# Reading the interface between a minibinder and acyl carrier protein

Target, acyl carrier protein from Gammaproteobacteria: MTEQEEKILSQIREILVELFELDEEAIVPEAKLYEDLDIDSIDAVDLLIDLKKTIDVDISSEKFNEVRTVQDVITAFAELSAEAK

Starting minibinder, 79 residues: PNREGMTLRERVLARVAIMQEKFLRVYRKILPFLGRPGESTDGIRRMFAEAARNLRSDAEVDAFFKQLQQMLLDLLARA

Here is the predicted structure of the unmutated complex.
Amino acid sequence: MTEQEEKILSQIREILVELFELDEEAIVPEAKLYEDLDIDSIDAVDLLIDLKKTIDVDISSEKFNEVRTVQDVITAFAELSAEAK
Amino acid sequence: PNREGMTLRERVLARVAIMQEKFLRVYRKILPFLGRPGESTDGIRRMFAEAARNLRSDAEVDAFFKQLQQMLLDLLARA
């Protein structure tokens, strides 16, 4: 995991703890949003909105619709930042 | 029937009700990005009323969740 991705992970952790009172130690890149963290598809959009406000990136619906893990969110935001999307 | 007294029907209805509350809250978060804060929610409420009537299983509810996510993502992408 790159340093940029680790920073995004830290921001994801802060948001998830704030929104859903998750245990920080459970929020690891391999964690599955639904199965491991009990974050449903609508909760995931709530996370996206807060990340968009914090990181100031635009994420496409196609890319985010396939998100299943915390790593998937990190990858999506890192790619969009790099691609100037 | 018997996980803490909740039937399949009752569980589906509870999930639909929770989904509706979450969907509307997130939908309202998206509207300012679109410049559309006054948009009516009547169609959304009717959609959830229909879902409460028609969805019969956890798998159907899961599929509906994915549809709802896509709707929200499409709205956000247009901001």
């Amino acid at each position: 995991m790159t340093e940029q991705e680790e920073k995004i992970l830290s921001q994801i952790r802060e948001i998830l703890v704030e929104l859903f009172e998750l245990d920080e130690e459970a929020i690891v890149p391999e964690a599955k949003l639904y199965e491991d963290l009990d974050i449903d598809s609508i909760d995931a959009v709530d996370l996206l909105i807060d990340l968009k406000k914090t990181i100031d990136v635009d994420i496409s619906s196609e890319k985010f619709n396939e998100v299943r893990t915390v790593q998937d969110v990190i990858t999506a935001f890192a790619e969009l930042s790099a691609e100037a999307k | 029937p018997n996980r803490e007294g909740m039937t399949l029907r009752e569980r589906v209805l509870a999930r639909v009700a929770i989904m509706q509350e979450k969907f509307l809250r997130v939908y309202r978060k998206i509207l300012p990005f679109l410049g559309r804060p006054g948009e009516s929610t009547d169609g959304i409420r009717r959609m959830f009323a229909e879902a409460a009537r028609n969805l019969r299983s956890d798998a159907e509810v899961d599929a509906f969740f994915k549809q709802l996510q896509q709707m929200l993502l499409d709205l956000l992408a247009r901001a």

The site centres on the target's largely helical stretch from Asp40 to Lys53. Acidic Asp40, Asp43, Asp46 and Asp50 lie among hydrophobic Ile42, Val45, Leu48 and Ile49, and the binder meets them with its first and third helices. All structures and binding effects here are computed, not measured in a laboratory.

Each step compares one mutation with the reference, meaning the best design so far. Mutated residues always belong to the binder.

## The first helix at Val45 and Asp46

We begin by mutating arginine 25 to glutamate. The arginine forms a salt bridge with target Asp46. With this mutation, predicted binding comes out about equal to the reference. Glu25 puts a negative charge near Asp46, which would normally be unfavorable, so the local chemistry does not explain the tolerance. Arginine stays.

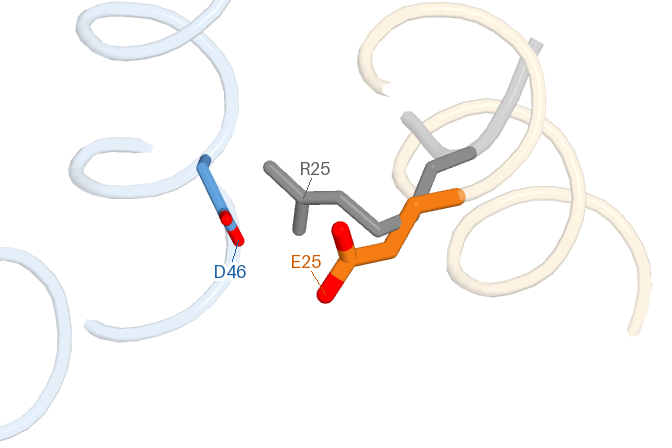
Arginine 25 to glutamate beside target Asp46, with the old side chain gray, the new one orange and the target's residues blue. Dashes in these pictures mark polar contacts in a single prediction; the text follows the consensus of the predictions, so the two can differ.

Next comes valine 26 to tyrosine. The valine rests against target Val45 and Asp46. According to the prediction, this variant binds worse than the reference. Tyr26 reaches target Ile42 and hydrogen-bonds to Asp43, but leaves Val45, while binder Lys29 loses its salt bridge to target Asp50. The ring is probably too bulky here.

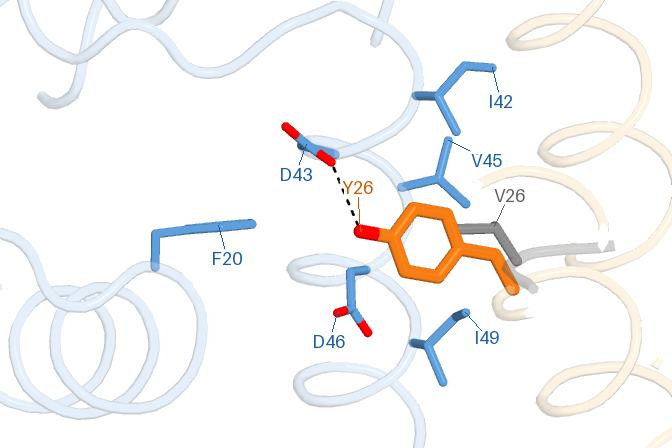
Valine 26 to tyrosine, with target Ile42, Asp43, Val45 and Asp46.

At the same spot, against target Val45 and Asp46, we take valine 26 to leucine. For this variant, the computed affinity declines. Leu26 also trades target Val45 for Ile42. Since leucine is hydrophobic like valine, size and shape are the likely difficulty.

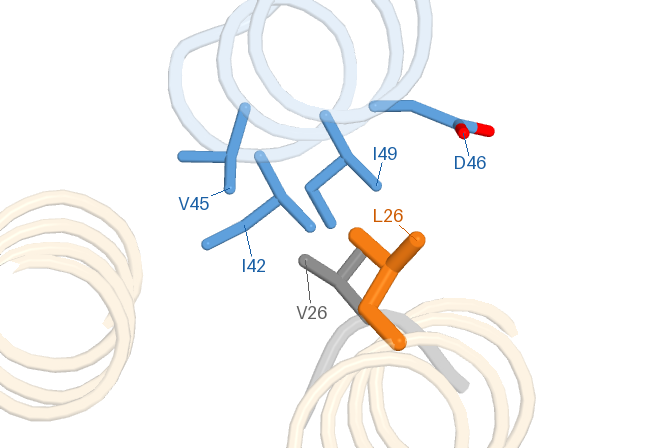
Valine 26 to leucine among target Ile42, Val45, Asp46 and Ile49.

## Along the target's aspartates

On the third helix, we mutate phenylalanine 65 to leucine, replacing a ring that lies against target Asp40 and Ile42. The predicted affinity registers as essentially flat. Leu65 touches only Ile42, which suggests that the ring's contact with Asp40 adds little. The reference is unchanged.

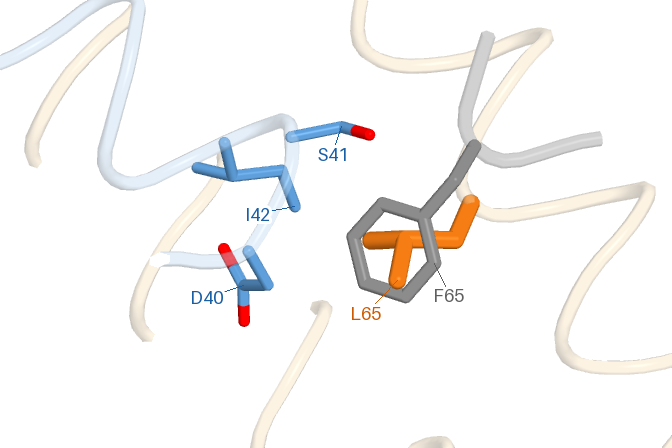
Phenylalanine 65 to leucine, facing target Asp40, Ser41 and Ile42.

Back on the first helix, consider lysine 29 to leucine. The lysine forms salt bridges with target Asp46 and Asp50 and leans on Ile49. The mutation makes modelled binding weaker. Leu29 still meets Ile49 but cannot pair with the aspartates, so the missing positive charge is the likely cost.

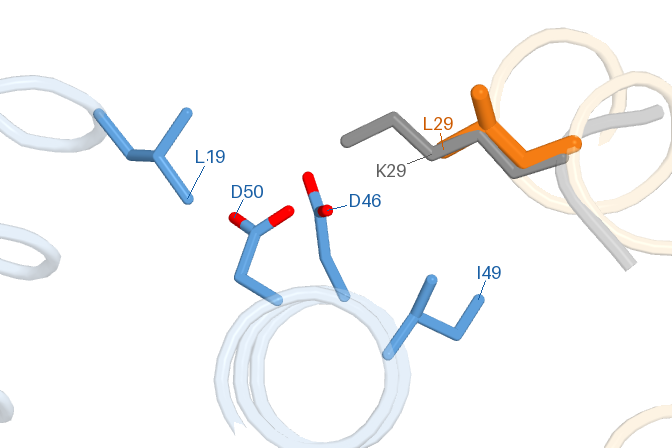
Lysine 29 to leucine, with target Asp46, Ile49 and Asp50.

On the same helix, we take lysine 22 to glycine. This lysine pairs with target Asp40 and Asp43 and lies against Ile42. With glycine, binding is expected to be about equal to the reference. Gly22 only grazes Ile42, but binder Arg25 picks up a salt bridge to target Asp43, which may compensate. Lysine is retained.

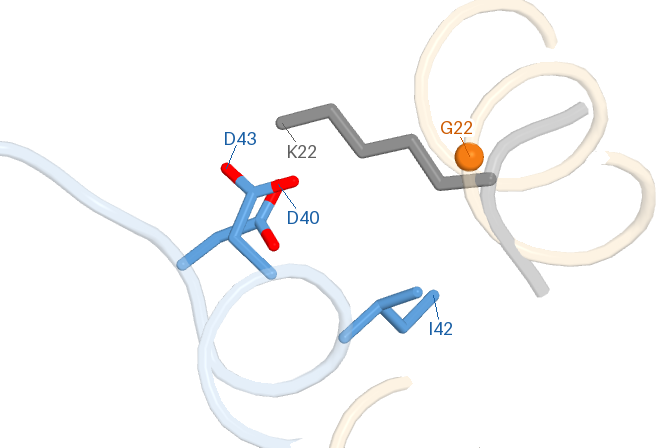
Lysine 22 to glycine, near target Asp40, Ile42 and Asp43.

The next step is valine 26 to tryptophan, again at the contact with target Val45 and Asp46. According to the prediction, the variant binds far worse than the reference. No reliable bound structure emerges, so there are no new contacts to read. Crowding is a reasonable inference, since tyrosine, leucine and tryptophan are all larger than valine and all fare worse.

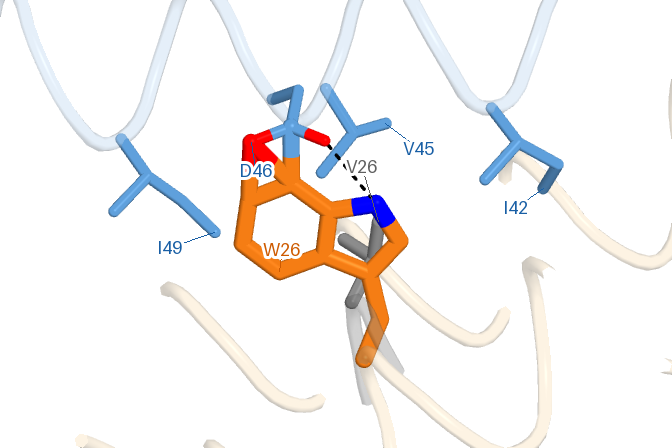
Valine 26 to tryptophan, shown with target Ile42, Val45, Asp46 and Ile49.

Now we mutate phenylalanine 65 to glutamine, where the ring meets target Asp40 and Ile42. For this variant, the predicted affinity improves. Gln65 keeps the Ile42 contact and hydrogen-bonds to Asp40. A flexible, unbranched side chain may fit this partly polar spot better than a rigid ring. The Gln65 design becomes the reference.

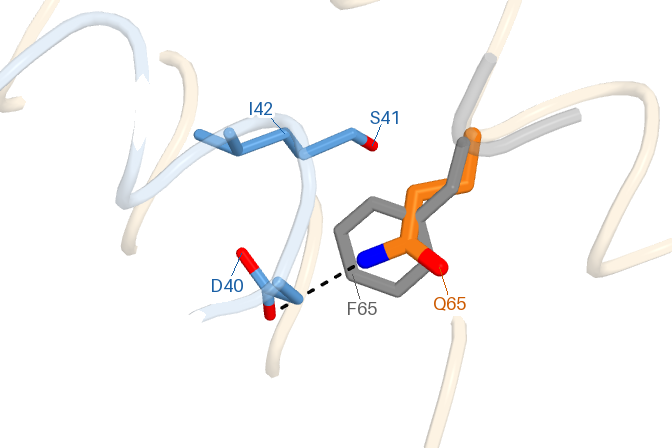
Phenylalanine 65 to glutamine beside target Asp40, Ser41 and Ile42.

From there we take lysine 29 to valine, replacing the partner of target Asp46, Asp50 and Ile49. The computed affinity goes down. Val29 holds only Ile49, and a hydrogen bond between binder Gln70 and target Ser61 also disappears. As with leucine, hydrophobic contact alone seems a poor substitute for charge pairing.

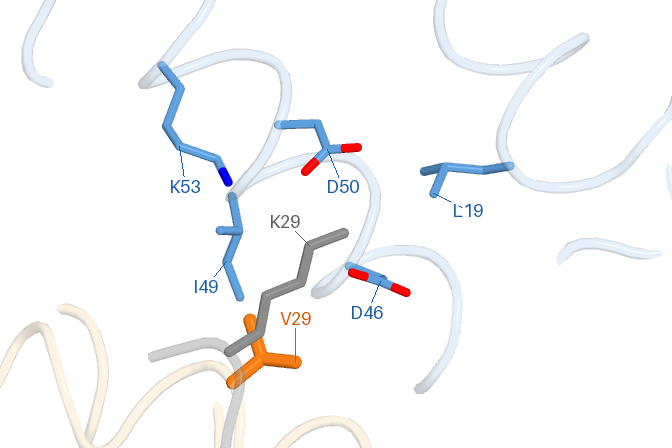
Lysine 29 to valine, with target Asp46, Ile49, Asp50 and Lys53.

Next is glutamine 65 to methionine. The glutamine hydrogen-bonds to target Asp40 and touches Ile42. The mutation makes no real difference to predicted binding. Met65 lies against target Asp40, Ser41 and Ile42 without that hydrogen bond, so the bond appears dispensable. What glutamine and methionine share, and phenylalanine and leucine lack, is a slender, flexible shape, which may be what counts. Gln65 stays.

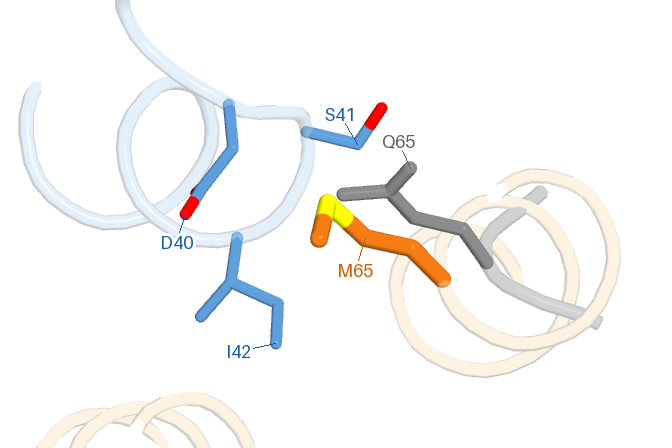
Glutamine 65 to methionine, facing target Asp40, Ser41 and Ile42.

## The hydrophobic stripe and its surroundings

Further along the first helix, we mutate phenylalanine 33 to methionine. In the current reference, the ring contacts target Ile49 and Lys53. With methionine, predicted binding comes out stronger. Met33 merely brushes Ile49, so added contact does not explain the gain; perhaps the ring sits awkwardly here. Met33 joins Gln65 in the reference.

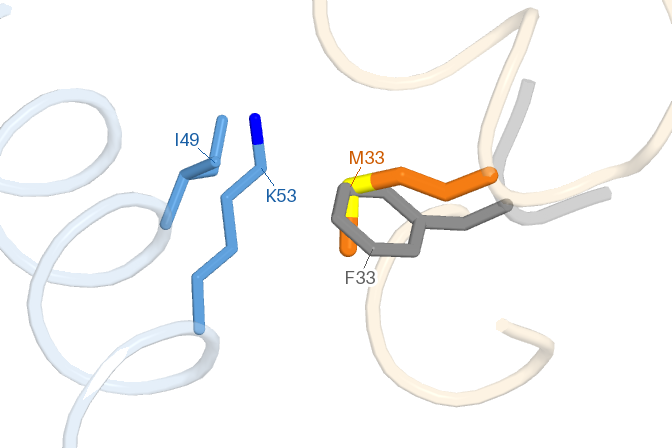
Phenylalanine 33 to methionine near target Ile49 and Lys53.

On the third helix, we take leucine 72 to arginine. The leucine sits against target Val45. According to the prediction, this variant binds far worse than the reference, and it cannot be placed on the target with confidence. A plausible reason is that a long, charged side chain is costly to bury against a hydrophobic surface.

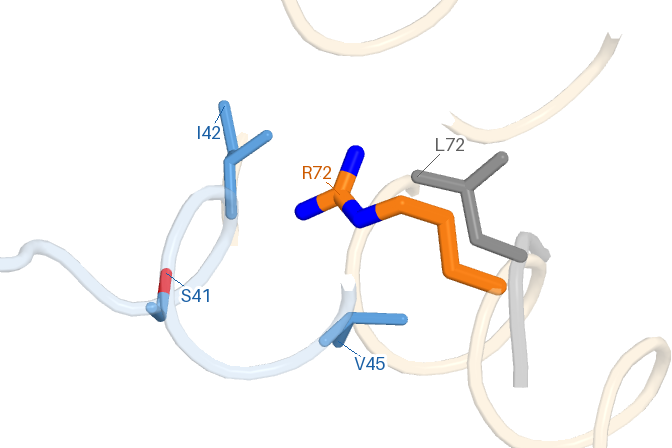
Leucine 72 to arginine, shown with target Ser41, Ile42 and Val45.

The following step, glutamate 4 to arginine, lies in a binder loop, where the glutamate has no lasting contact with the target. For this variant, the computed affinity holds steady. Arg4 finds no stable partner either, and is probably too distant for the charge reversal to matter. It is not carried forward.

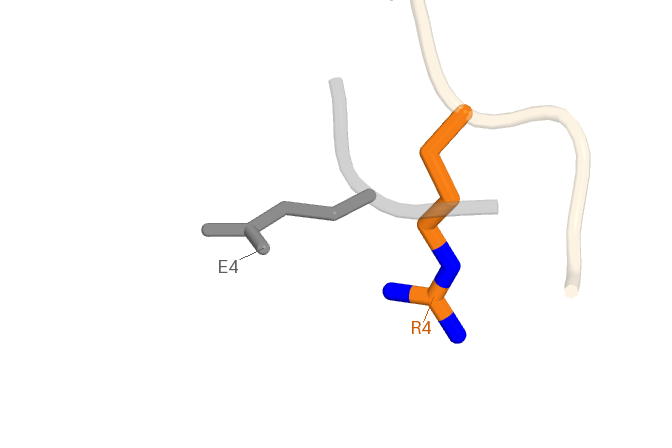
Glutamate 4 to arginine, with the old binder laid onto the new pose and no target residue close enough to draw.

Returning to the third helix, we mutate leucine 76 to phenylalanine. The leucine nestles against target Leu48, Ile49 and Lys52. The predicted affinity reads as about level. Phe76 meets the same residues, suggesting room for either hydrophobic side chain. Leucine remains.

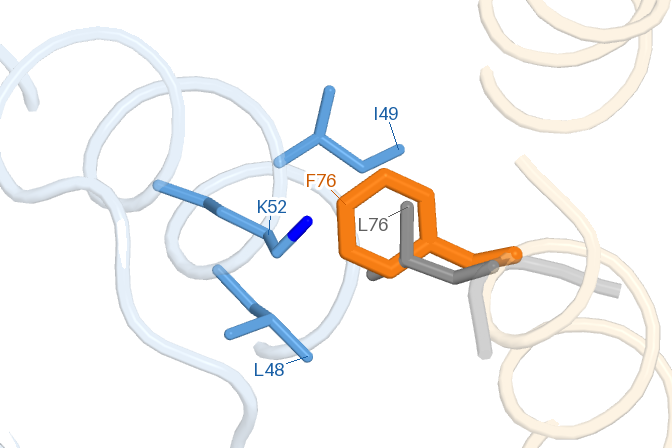
Leucine 76 to phenylalanine among target Leu48, Ile49 and Lys52.

Now consider methionine 33 to glycine, removing a side chain in faint contact with target Ile49. The mutation leaves modelled binding about the same. Gly33 makes no persistent contact, and binder Leu76 loses touch with target Lys52. This suggests that the earlier gain comes from removing phenylalanine more than from anything methionine adds. The reference keeps Met33.

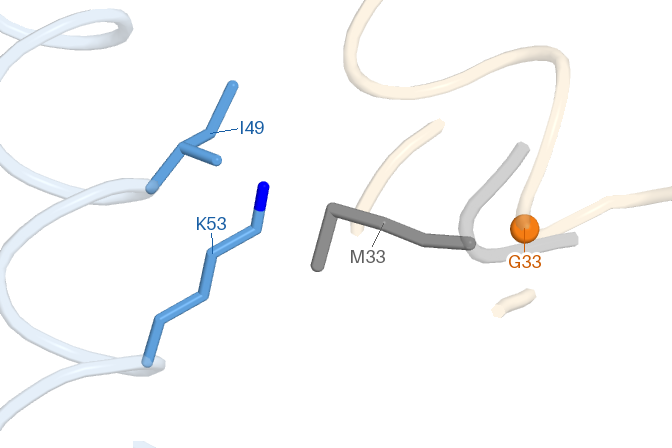
Methionine 33 to glycine, with target Ile49 and Lys53.

We then take leucine 68 to glutamine, on the third helix, where the leucine presses against target Ile42. With glutamine, predicted binding comes out far stronger than for the reference. Gln68 itself hardly reaches Ile42, but contacts shift elsewhere. Binder Met33 now meets target Lys52 and Lys53, and binder Gln65 hydrogen-bonds to target Ser41. Meanwhile, binder Met19, Lys29 and Gln70 lose their links to target Ile42, Asp50 and Ser61, respectively. The helices may settle into a better overall fit, although these contacts do not clearly account for so large a gain. Gln68 is kept.

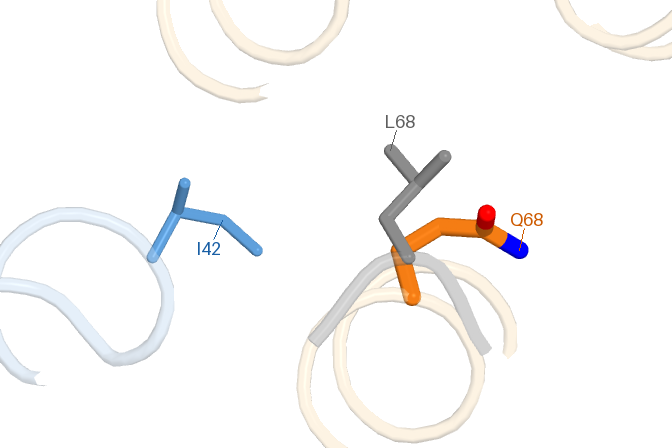
Leucine 68 to glutamine beside target Ile42.

## The whole interface

The best design combines phenylalanine 33 to methionine, phenylalanine 65 to glutamine and leucine 68 to glutamine. It is predicted to bind far better than the start, and its interface is modelled with confidence.

Its sequence: PNREGMTLRERVLARVAIMQEKFLRVYRKILPMLGRPGESTDGIRRMFAEAARNLRSDAEVDAFQKQQQQMLLDLLARA

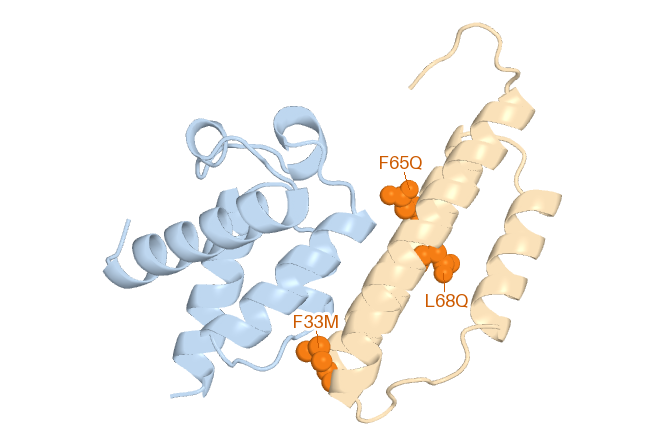
The whole final complex, with the target pale blue, the binder pale orange and the side chains that differ from the start as orange spheres.

The predictions favor a hydrophobic core in which binder Val26, Ile30, Leu72, Leu73 and Leu76 cover target Ile42, Val45, Leu48, Ile49 and Phe64. Position 26 does best with compact valine, position 72 prefers leucine to arginine, and position 76 accepts leucine or phenylalanine. Positions 30 and 73 are not varied, so their roles rest on modelled contacts alone.

Beside this core, the predictions favor lysine at binder position 29, paired with target Asp46. Binder Lys22 and Arg25 also form salt bridges, yet each can be replaced singly with little predicted effect. At the edges, the preferred binder residues are glutamine or methionine at 65, glutamine over leucine at 68, and methionine or glycine at 33.

The choices to avoid, on these predictions, are extra bulk at 26, an uncharged hydrophobic residue at 29, arginine at 72, and phenylalanine at 33 or 65.